Fitting a nanobody to a DUF4174 domain-containing protein

A surface that mixes exposed hydrophobic groups with charges of both signs poses a double problem: a binder has to cover the greasy parts while leaving the polar groups with either water or a new partner. This site on a DUF4174 domain-containing protein from Aureimonas was such a surface, with tryptophan, methionine and proline set among acidic and basic residues across loops, a strand and a helix. All structures and outcomes described here were computed, and none has been tested in the laboratory.

Target sequence: MANPLAAVRWEQRVLLLFGREPAIQEQMGKLAIDENGLIERRLLVLSVDATVETFAGQPPAMLPSATDLRRQFGVDADSFYTAVLVGLDGGEKWRSTEITAPETIFAVIDAMPMRRAGSEPPRQP

Starting nanobody: EVQLVESGGGLVQAGGSLRLSCAASGFTIRDFNAYWYRQAPGKEREWVAAINTEGSAGYADSVKGRFTISRDNSKNTVYLQMNSLKPEDTAVYYCNVYSDSIYRPLFDYWGQGTQVTVSS

Backbone model:
């Protein structure tokens, strides 16, 4: 899985915003309202148009190419907008072709086991 | 039926080592991420280590360099090698197997835990 994002494996979750500039800018505007929410969740936010740029988080020394990310996540270059959330394990956890409230994205992250550690007792047989 | 059984816990002096095992039955562990968590008395459960299906391993800062997670798919088992143990490592250790991929059904199973006690 995910050679392009190997450098952040187990360090940051990644939100990939694929698409055209107007849609990406709208999504980034919503995310900017809660910058602390991004930091708390260790969320690296990358915009992916013709090039890859960092919106939030700690970018690796070398960003992956837009071509490699589109191939890895199966996002067509002419897609108007696709957001993909990648977990700490490198796996895809969520995607949408619509601009999404940050609270929805945060809820997906907050349900992940490493965010919920200490909140649920072990299951019994 | 799905089961996870931890073993290998016990009493050890500070500086010592233990290897925990998490044996899976009822499913093939190769297809899932595996995690170790621990919980000390009066504290919240905390993440310790994880390994994904590709073998990439991650660790909490408090255990980096001392603990190693590994898996042996032929034995359907996940391990936690714990070296240079400290009294602060005293806890019940839990194995968790988890998958929440959008391409697969949710899978979330826990073992019953194994006690590790590190004396000074």
């Amino acid at each position: 899985m995910a050679n392009p994002l190997a450098a952040v494996r187990w360090e940051q979750r990644v939100l990939l915003l694929f698409g055209r500039e107007p849609a990406i800018q709208e999504q980034m505007g919503k995310l900017a309202i809660d910058e602390n929410g991004l930091i708390e969740r260790r969320l690296l936010v990358l915009s992916v148009d013709a090039t890859v740029e960092t919106f939030a988080g700690q970018p690796p020394a070398m960003l992956p190419s837009a071509t490699d990310l589109r191939r890895q996540f199966g996002v067509d270059a002419d897609s108007f907008y696709t957001a993909v959330l990648v977990g700490l394990d490198g796996g895809e956890k969520w995607r949408s072709t619509e601009i999404t409230a940050p609270e929805t994205i945060f809820a997906v992250i907050d349900a992940m086991p490493m965010r919920r550690a200490g909140s649920e007792p072990p299951r019994q047989p | 039926e799905v089961q996870l059984v931890e073993s290998g816990g016990g009493l050890v002096q500070a500086g010592g080592s233990l290897r925990l095992s998490c044996a899976a039955s009822g499913f093939t562990i190769r297809d899932f991420n595996a995690y170790w968590y621990r919980q000390a008395p009066g504290k919240e459960r905390e993440w310790v280590a994880a390994i994904n299906t590709e073998g990439s391993a991650g660790y909490a800062d408090s255990v980096k360099g001392r603990f190693t997670i590994s898996r042996d798919n032929s034995k359907n088992t996940v391990y936690l090698q714990m070296n240079s143990l400290k009294p602060e490592d005293t806890a019940v250790y839990y194995c968790n197997v988890y998958s929440d991929s959008i391409y697969r059904p949710l899978f979330d199973y826990w073992g019953q835990g194994t006690q590790v006690t590190v004396s000074s």

Residues are numbered sequentially along each chain, without an antibody numbering scheme. In the starting design, the binder's CDR2 loop gathered Ala50, Asn52 and Ser56 around the target's Trp10. Binder Tyr35, Trp47 and Tyr98 covered the target's helical Pro113 and Met114, while Asp100 and Ile102 of CDR3 met the target at Glu92 and Lys93. Each candidate was made from the working design, meaning the best so far, and compared with it.

The first candidate, A50D in CDR2, ranked far lower than the start. Alanine had rested against the target's Trp10, and with aspartate there was no reliable placement of the binder. A carboxylate pressed against an indole ring would probably lose its surrounding water without finding a compensating partner.

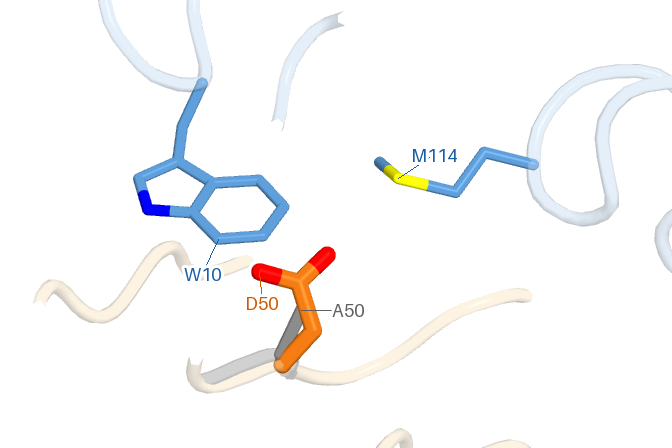
A50D beside target Trp10 and Met114, laid onto the earlier pose, with the old side chain gray, the new one orange and target residues blue. Only one of the repeated predictions is pictured each time, with dashes for its possible hydrogen bonds; the discussion ignores those that don't recur across predictions.

Two other CDR2 edits, E54G and S56G, together ranked far lower. Glu54 had formed a salt bridge with target Arg9, and Ser56 had hydrogen bonded to target Trp10 through both backbone and side chain. The complex became uncertain. Glycines remove both side chains and may also loosen the loop, though neither edit could be blamed individually.

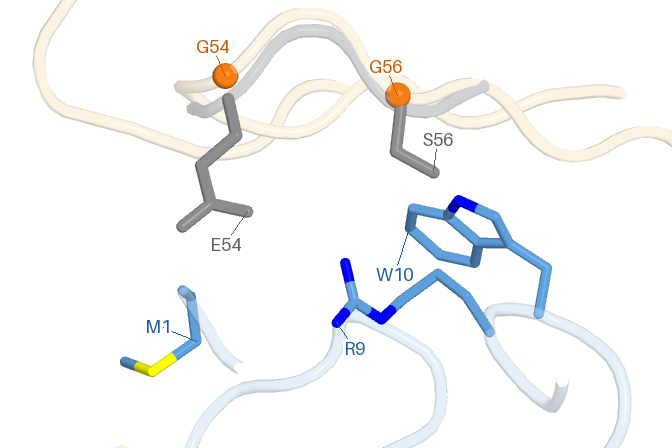
E54G and S56G on the earlier pose, with target Arg9 and Trp10.

With Y98R in CDR3, the design ranked lower. The tyrosine had lain against target Pro113, whereas arginine gave no dependable pose. Aromatic faces pair well with proline rings, and a flexible, charged chain was plausibly a poorer cover for this part of the helix.

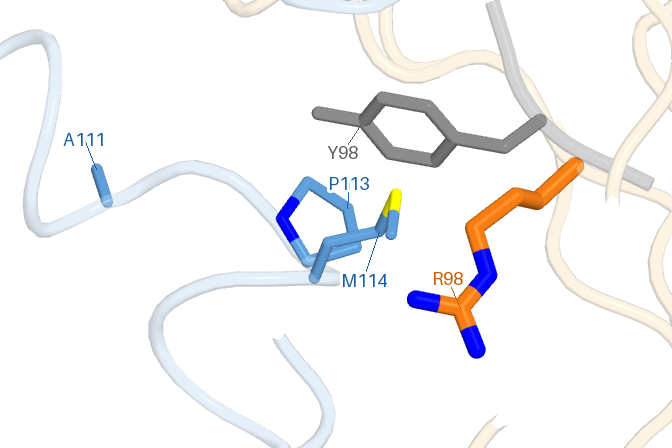
Y98R near target Ala111, Pro113 and Met114.

Pairing A57T in CDR2 with S101N in CDR3 produced a candidate that ranked higher and became the working design. Before and after, position 57 only grazed target Trp10, as position 101 did target Glu92. Elsewhere, binder Ile102 gained a backbone-to-backbone hydrogen bond with Glu92 but stopped packing against target Lys93, and binder Tyr37 lost its hydrogen bond to the backbone of target Pro113. The edits may have adjusted loop shape, since their own contacts did not explain the gain.

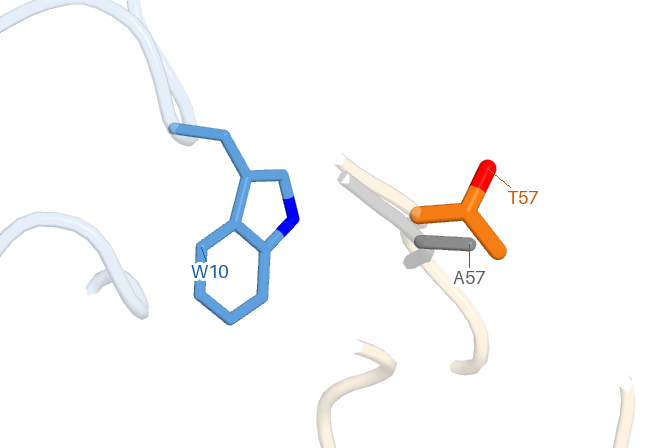
A57T next to target Trp10.

N52D in CDR2, combined with Y98H in CDR3, ranked about level and was not kept. Asn52 had touched target Trp10 and hydrogen bonded to the backbone of target Asp89; aspartate instead made a salt bridge with target Arg9. His98 stayed against target Pro113. The binder shifted, bringing its Tyr35 onto Trp10 and its Asp100 onto Pro113, but also its Asp61 near the like charge of target Glu11. Binder Arg45 left target Gly118, and binder Ser56 lost its backbone bond to Trp10. Gains and losses may have cancelled.

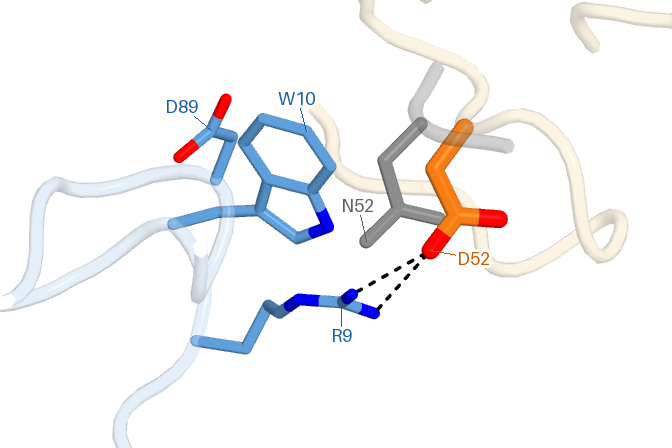
N52D among target Arg9, Trp10 and Asp89.

The candidate carrying Y98D and I102S, both in CDR3, ranked far lower. Tyr98 had covered target Pro113, and Ile102 had by now settled against target Glu92 and Trp94. No clear arrangement survived the change. Small polar side chains probably left both patches poorly covered, although their separate costs were unknown.

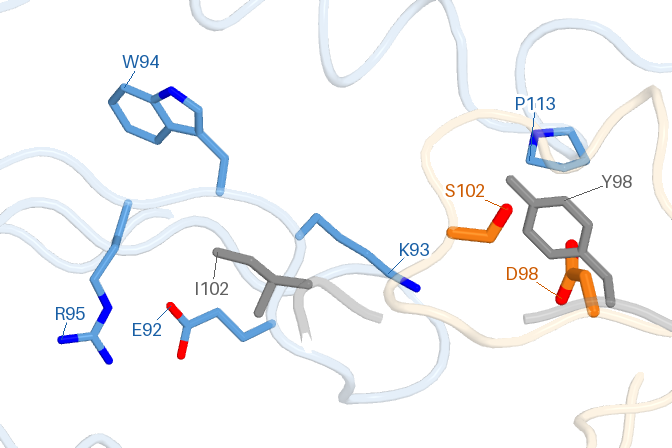
Y98D and I102S on the earlier pose, with target Pro113 and Glu92 through Arg95.

Y35W in CDR1 and Y98F in CDR3 together ranked far below the working design. The two tyrosines had contacted target Met114 and Pro113, respectively, and their replacements left the binder's position in doubt. Keeping both residues aromatic was therefore not enough. Tryptophan may have been too bulky, or a lost hydroxyl may have mattered.

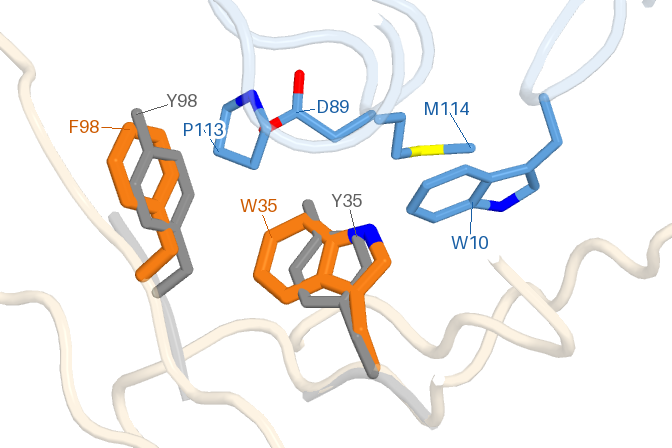
Y35W and Y98F on the earlier pose, with target Trp10, Asp89, Pro113 and Met114.

Combining S56G in CDR2 with I102L in CDR3 gave a far lower rank. Ser56 had supplied hydrogen bonds to target Trp10, while Ile102 had fitted against target Glu92 and Trp94; the new contacts could not be established. Leucine remains hydrophobic but branches farther from the backbone, which could alter that fit. Loss of the serine hydroxyl was an equally plausible cause.

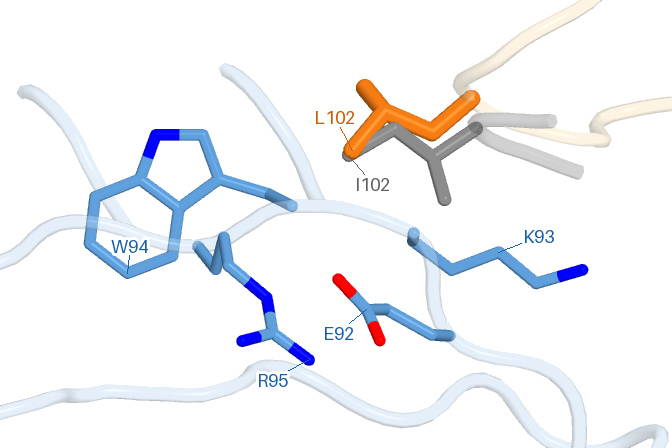
I102L alongside target Glu92, Lys93, Trp94 and Arg95.

E54D in CDR2 plus D108N in CDR3 also ranked far lower. In the starting design these positions had formed salt bridges with target Arg9 and Arg116, but in the working design Glu54 merely brushed target Asn3 and Asp108 had no consistent partner. Even so, shortening one acid and neutralizing the other left no trustworthy pose. The contacts did not account for so large an effect.

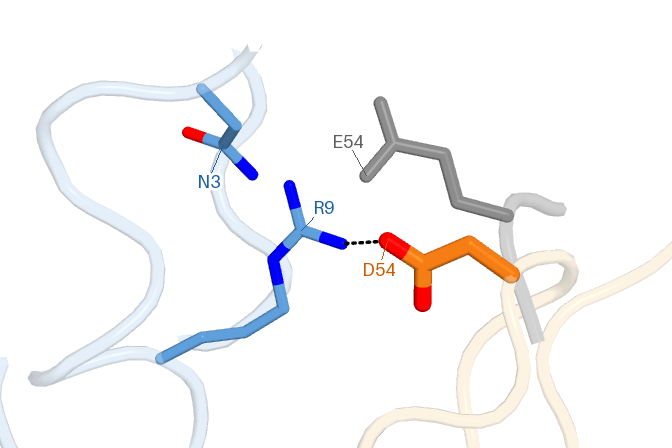
E54D near target Asn3 and Arg9.

When CDR3 received I102S and D108W, the candidate ranked far lower. Serine removed the hydrocarbon that had met target Glu92 and Trp94, and tryptophan added a large ring where there had been no lasting contact. The binding geometry was unresolved. Lost packing at 102 would fit both candidates containing I102S, but each carried another edit.

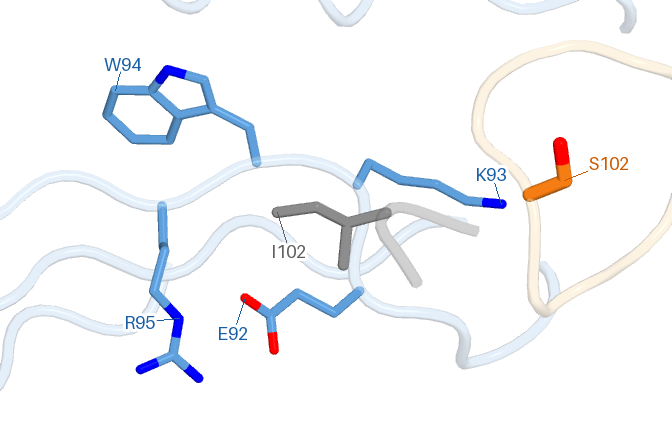
I102S on the earlier pose, beside target Glu92 through Arg95.

On its own, Y35H in CDR1 ranked far lower. Tyrosine had leaned on target Met114, and with histidine the binder could not be placed with any certainty. The smaller, more polar ring may have covered methionine less well. Taken with the earlier candidate containing Y35W, this suggested a need for tyrosine's particular size and chemistry.

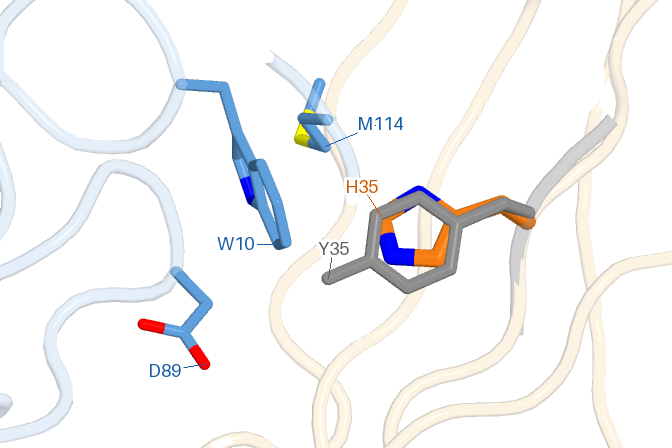
Y35H with target Trp10, Asp89 and Met114.

Introducing lysines through S56K in CDR2 and D108K in CDR3 left the design ranked far lower. Ser56 had been hydrogen bonded to target Trp10, while Asp108 had no regular partner, and no convincing complex emerged after the edits. Lysine probably could not mimic serine's short reach, although the charge reversal at 108 may also have contributed.

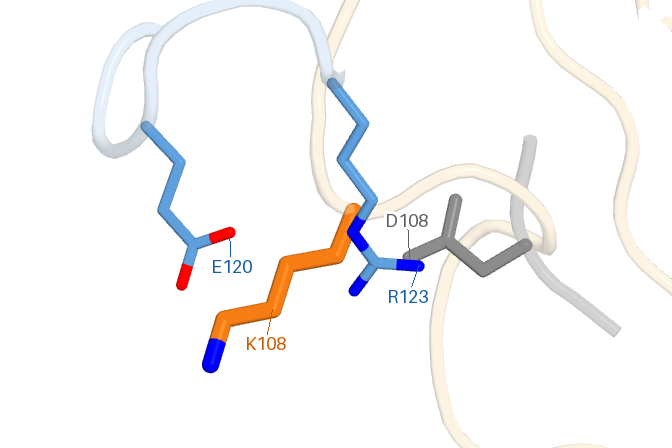
D108K on the earlier pose, with target Glu120 and Arg123.

F32V in CDR1 together with Y98H in CDR3 ranked higher, and both edits were carried forward. Neither residue at 32 made sustained contact with the target. Histidine preserved the contact with target Pro113, while binder Ile102 lost its packing and backbone bond with target Glu92, so the contacts offered no clear reason for the gain. Because Y98H had ranked level when paired with N52D, histidine appeared acceptable here, but the credit could not be assigned to either edit.

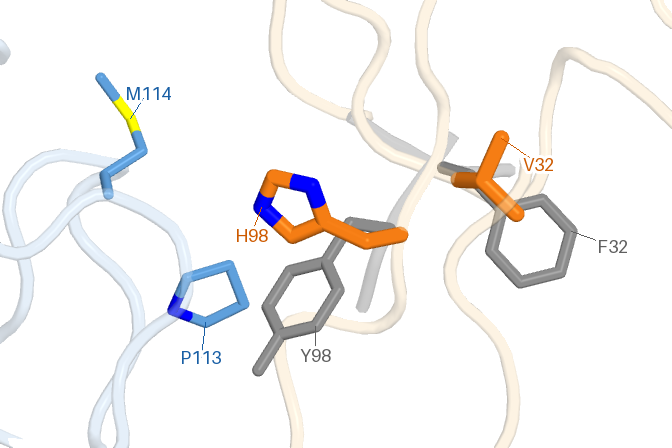
F32V and Y98H, with target Pro113 and Met114.

The single CDR3 edit L106K ranked higher and joined the working design. Neither leucine nor lysine engaged the target steadily. Nearby, however, binder Asn101 gained a hydrogen bond to target Lys93, and binder Ile102 recovered its backbone bond and packing with target Glu92. Lysine tolerates water better than leucine does, and it may have favored a loop shape that presented these neighbors to the target.

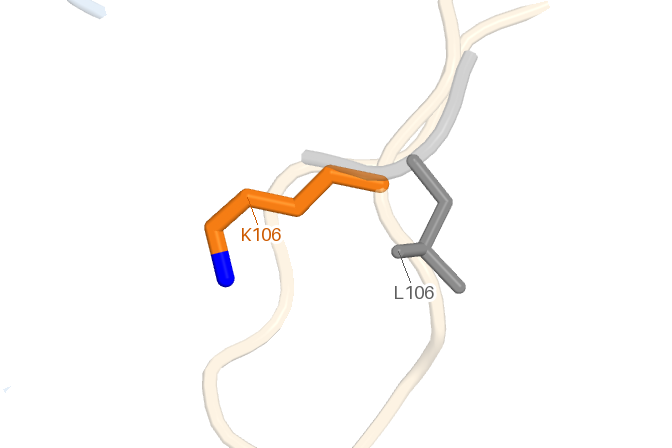
L106K, with the old binder laid onto the new pose and no target residue close enough to draw.

A candidate with S56R in CDR2 and the reversion H98Y in CDR3 ranked far lower. Serine's hydrogen bonds to target Trp10 and histidine's contact with target Pro113 gave way to an ill-defined complex. Tyrosine had served at 98 in earlier working designs, making the bulky arginine the likelier cause, though the reversion was not tested alone in this background.

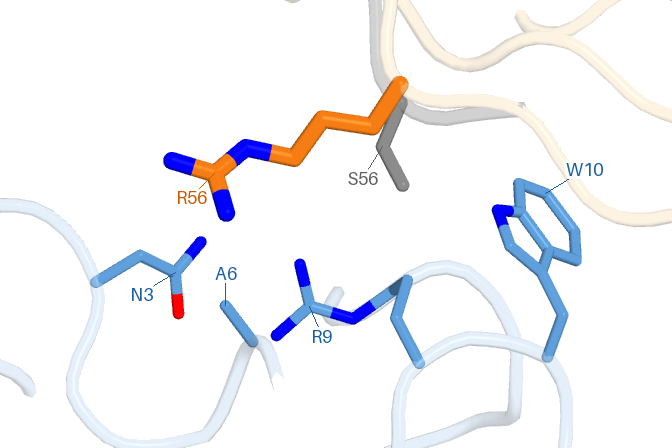
S56R on the earlier pose, near target Asn3, Ala6, Arg9 and Trp10.

N33H in CDR1 and S56H in CDR2 jointly ranked far lower. Asn33 had hydrogen bonded to target Asp89 and Ser56 to target Trp10, and the histidine version had no settled pose. Histidine can form hydrogen bonds too, but its ring may have placed the donors and acceptors poorly for these partners.

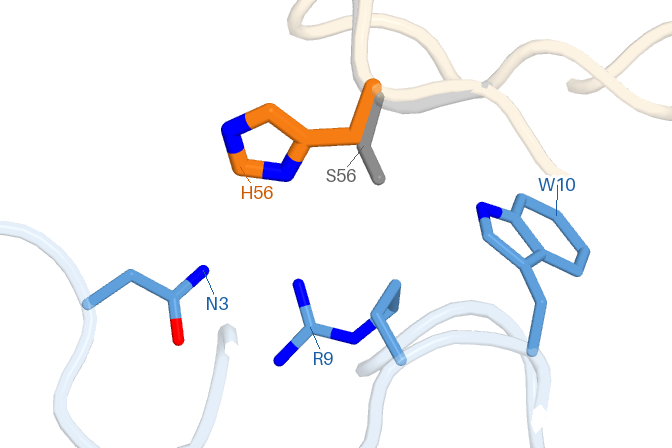
S56H on the earlier pose, near target Asn3, Arg9 and Trp10.

The best design overall was the one completed by L106K, which also carried F32V, A57T, Y98H and S101N. It ranked far higher than the start, and its interface was predicted with confidence.

Final nanobody: EVQLVESGGGLVQAGGSLRLSCAASGFTIRDVNAYWYRQAPGKEREWVAAINTEGSTGYADSVKGRFTISRDNSKNTVYLQMNSLKPEDTAVYYCNVHSDNIYRPKFDYWGQGTQVTVSS

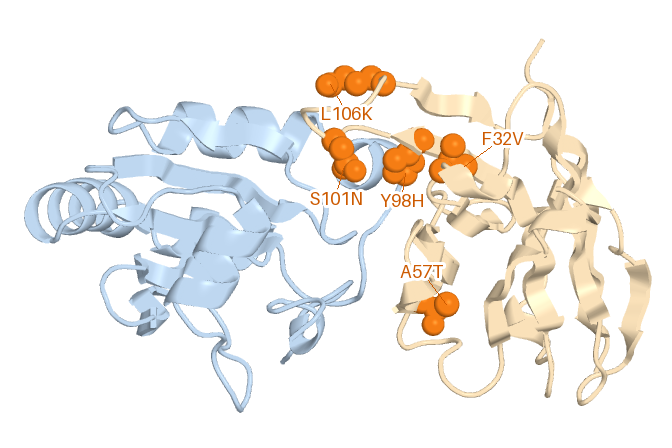
The whole final complex, with the target pale blue, the binder pale orange and side chains that differ from the start as orange spheres.

For this target, the predictions favored a binder that surrounded the target's Trp10 with compact, neutral side chains: Ala50 for packing, Asn52 for packing and a bond to the backbone of target Asp89, and Ser56 for hydrogen bonding. At the edge of this patch, binder Asn33, Glu54 and Lys64 supplied polar partners for target Asp89, Asn3 and Glu11, respectively. Over the target's helix, the predictions favored rings, with binder Tyr35 and framework Trp47 on Met114 and a histidine at 98, or tyrosine in earlier designs, on Pro113. Framework Tyr37 and Trp110 covered target Ala117, although the framework contacts were never tested by edits.

Along the target's Glu92 through Arg95, the favored CDR3 combined a branched hydrophobic Ile102 with polar neighbors: Asp100 and Asn101 engaged target Lys93, and Tyr103 hydrogen bonded to target Glu92 and Arg95. Lysine was preferred to leucine at binder position 106, outside the direct contacts. Single edits argued against aspartate at 50, histidine at 35 and arginine at 98. Paired edits argued, less directly, against replacing Ser56, Ile102, Glu54 or Asp108. Overall, the predictions favored keeping the close fit around the target's Trp10, Pro113 and Met114 while cautiously varying the binder's neighboring loop residues.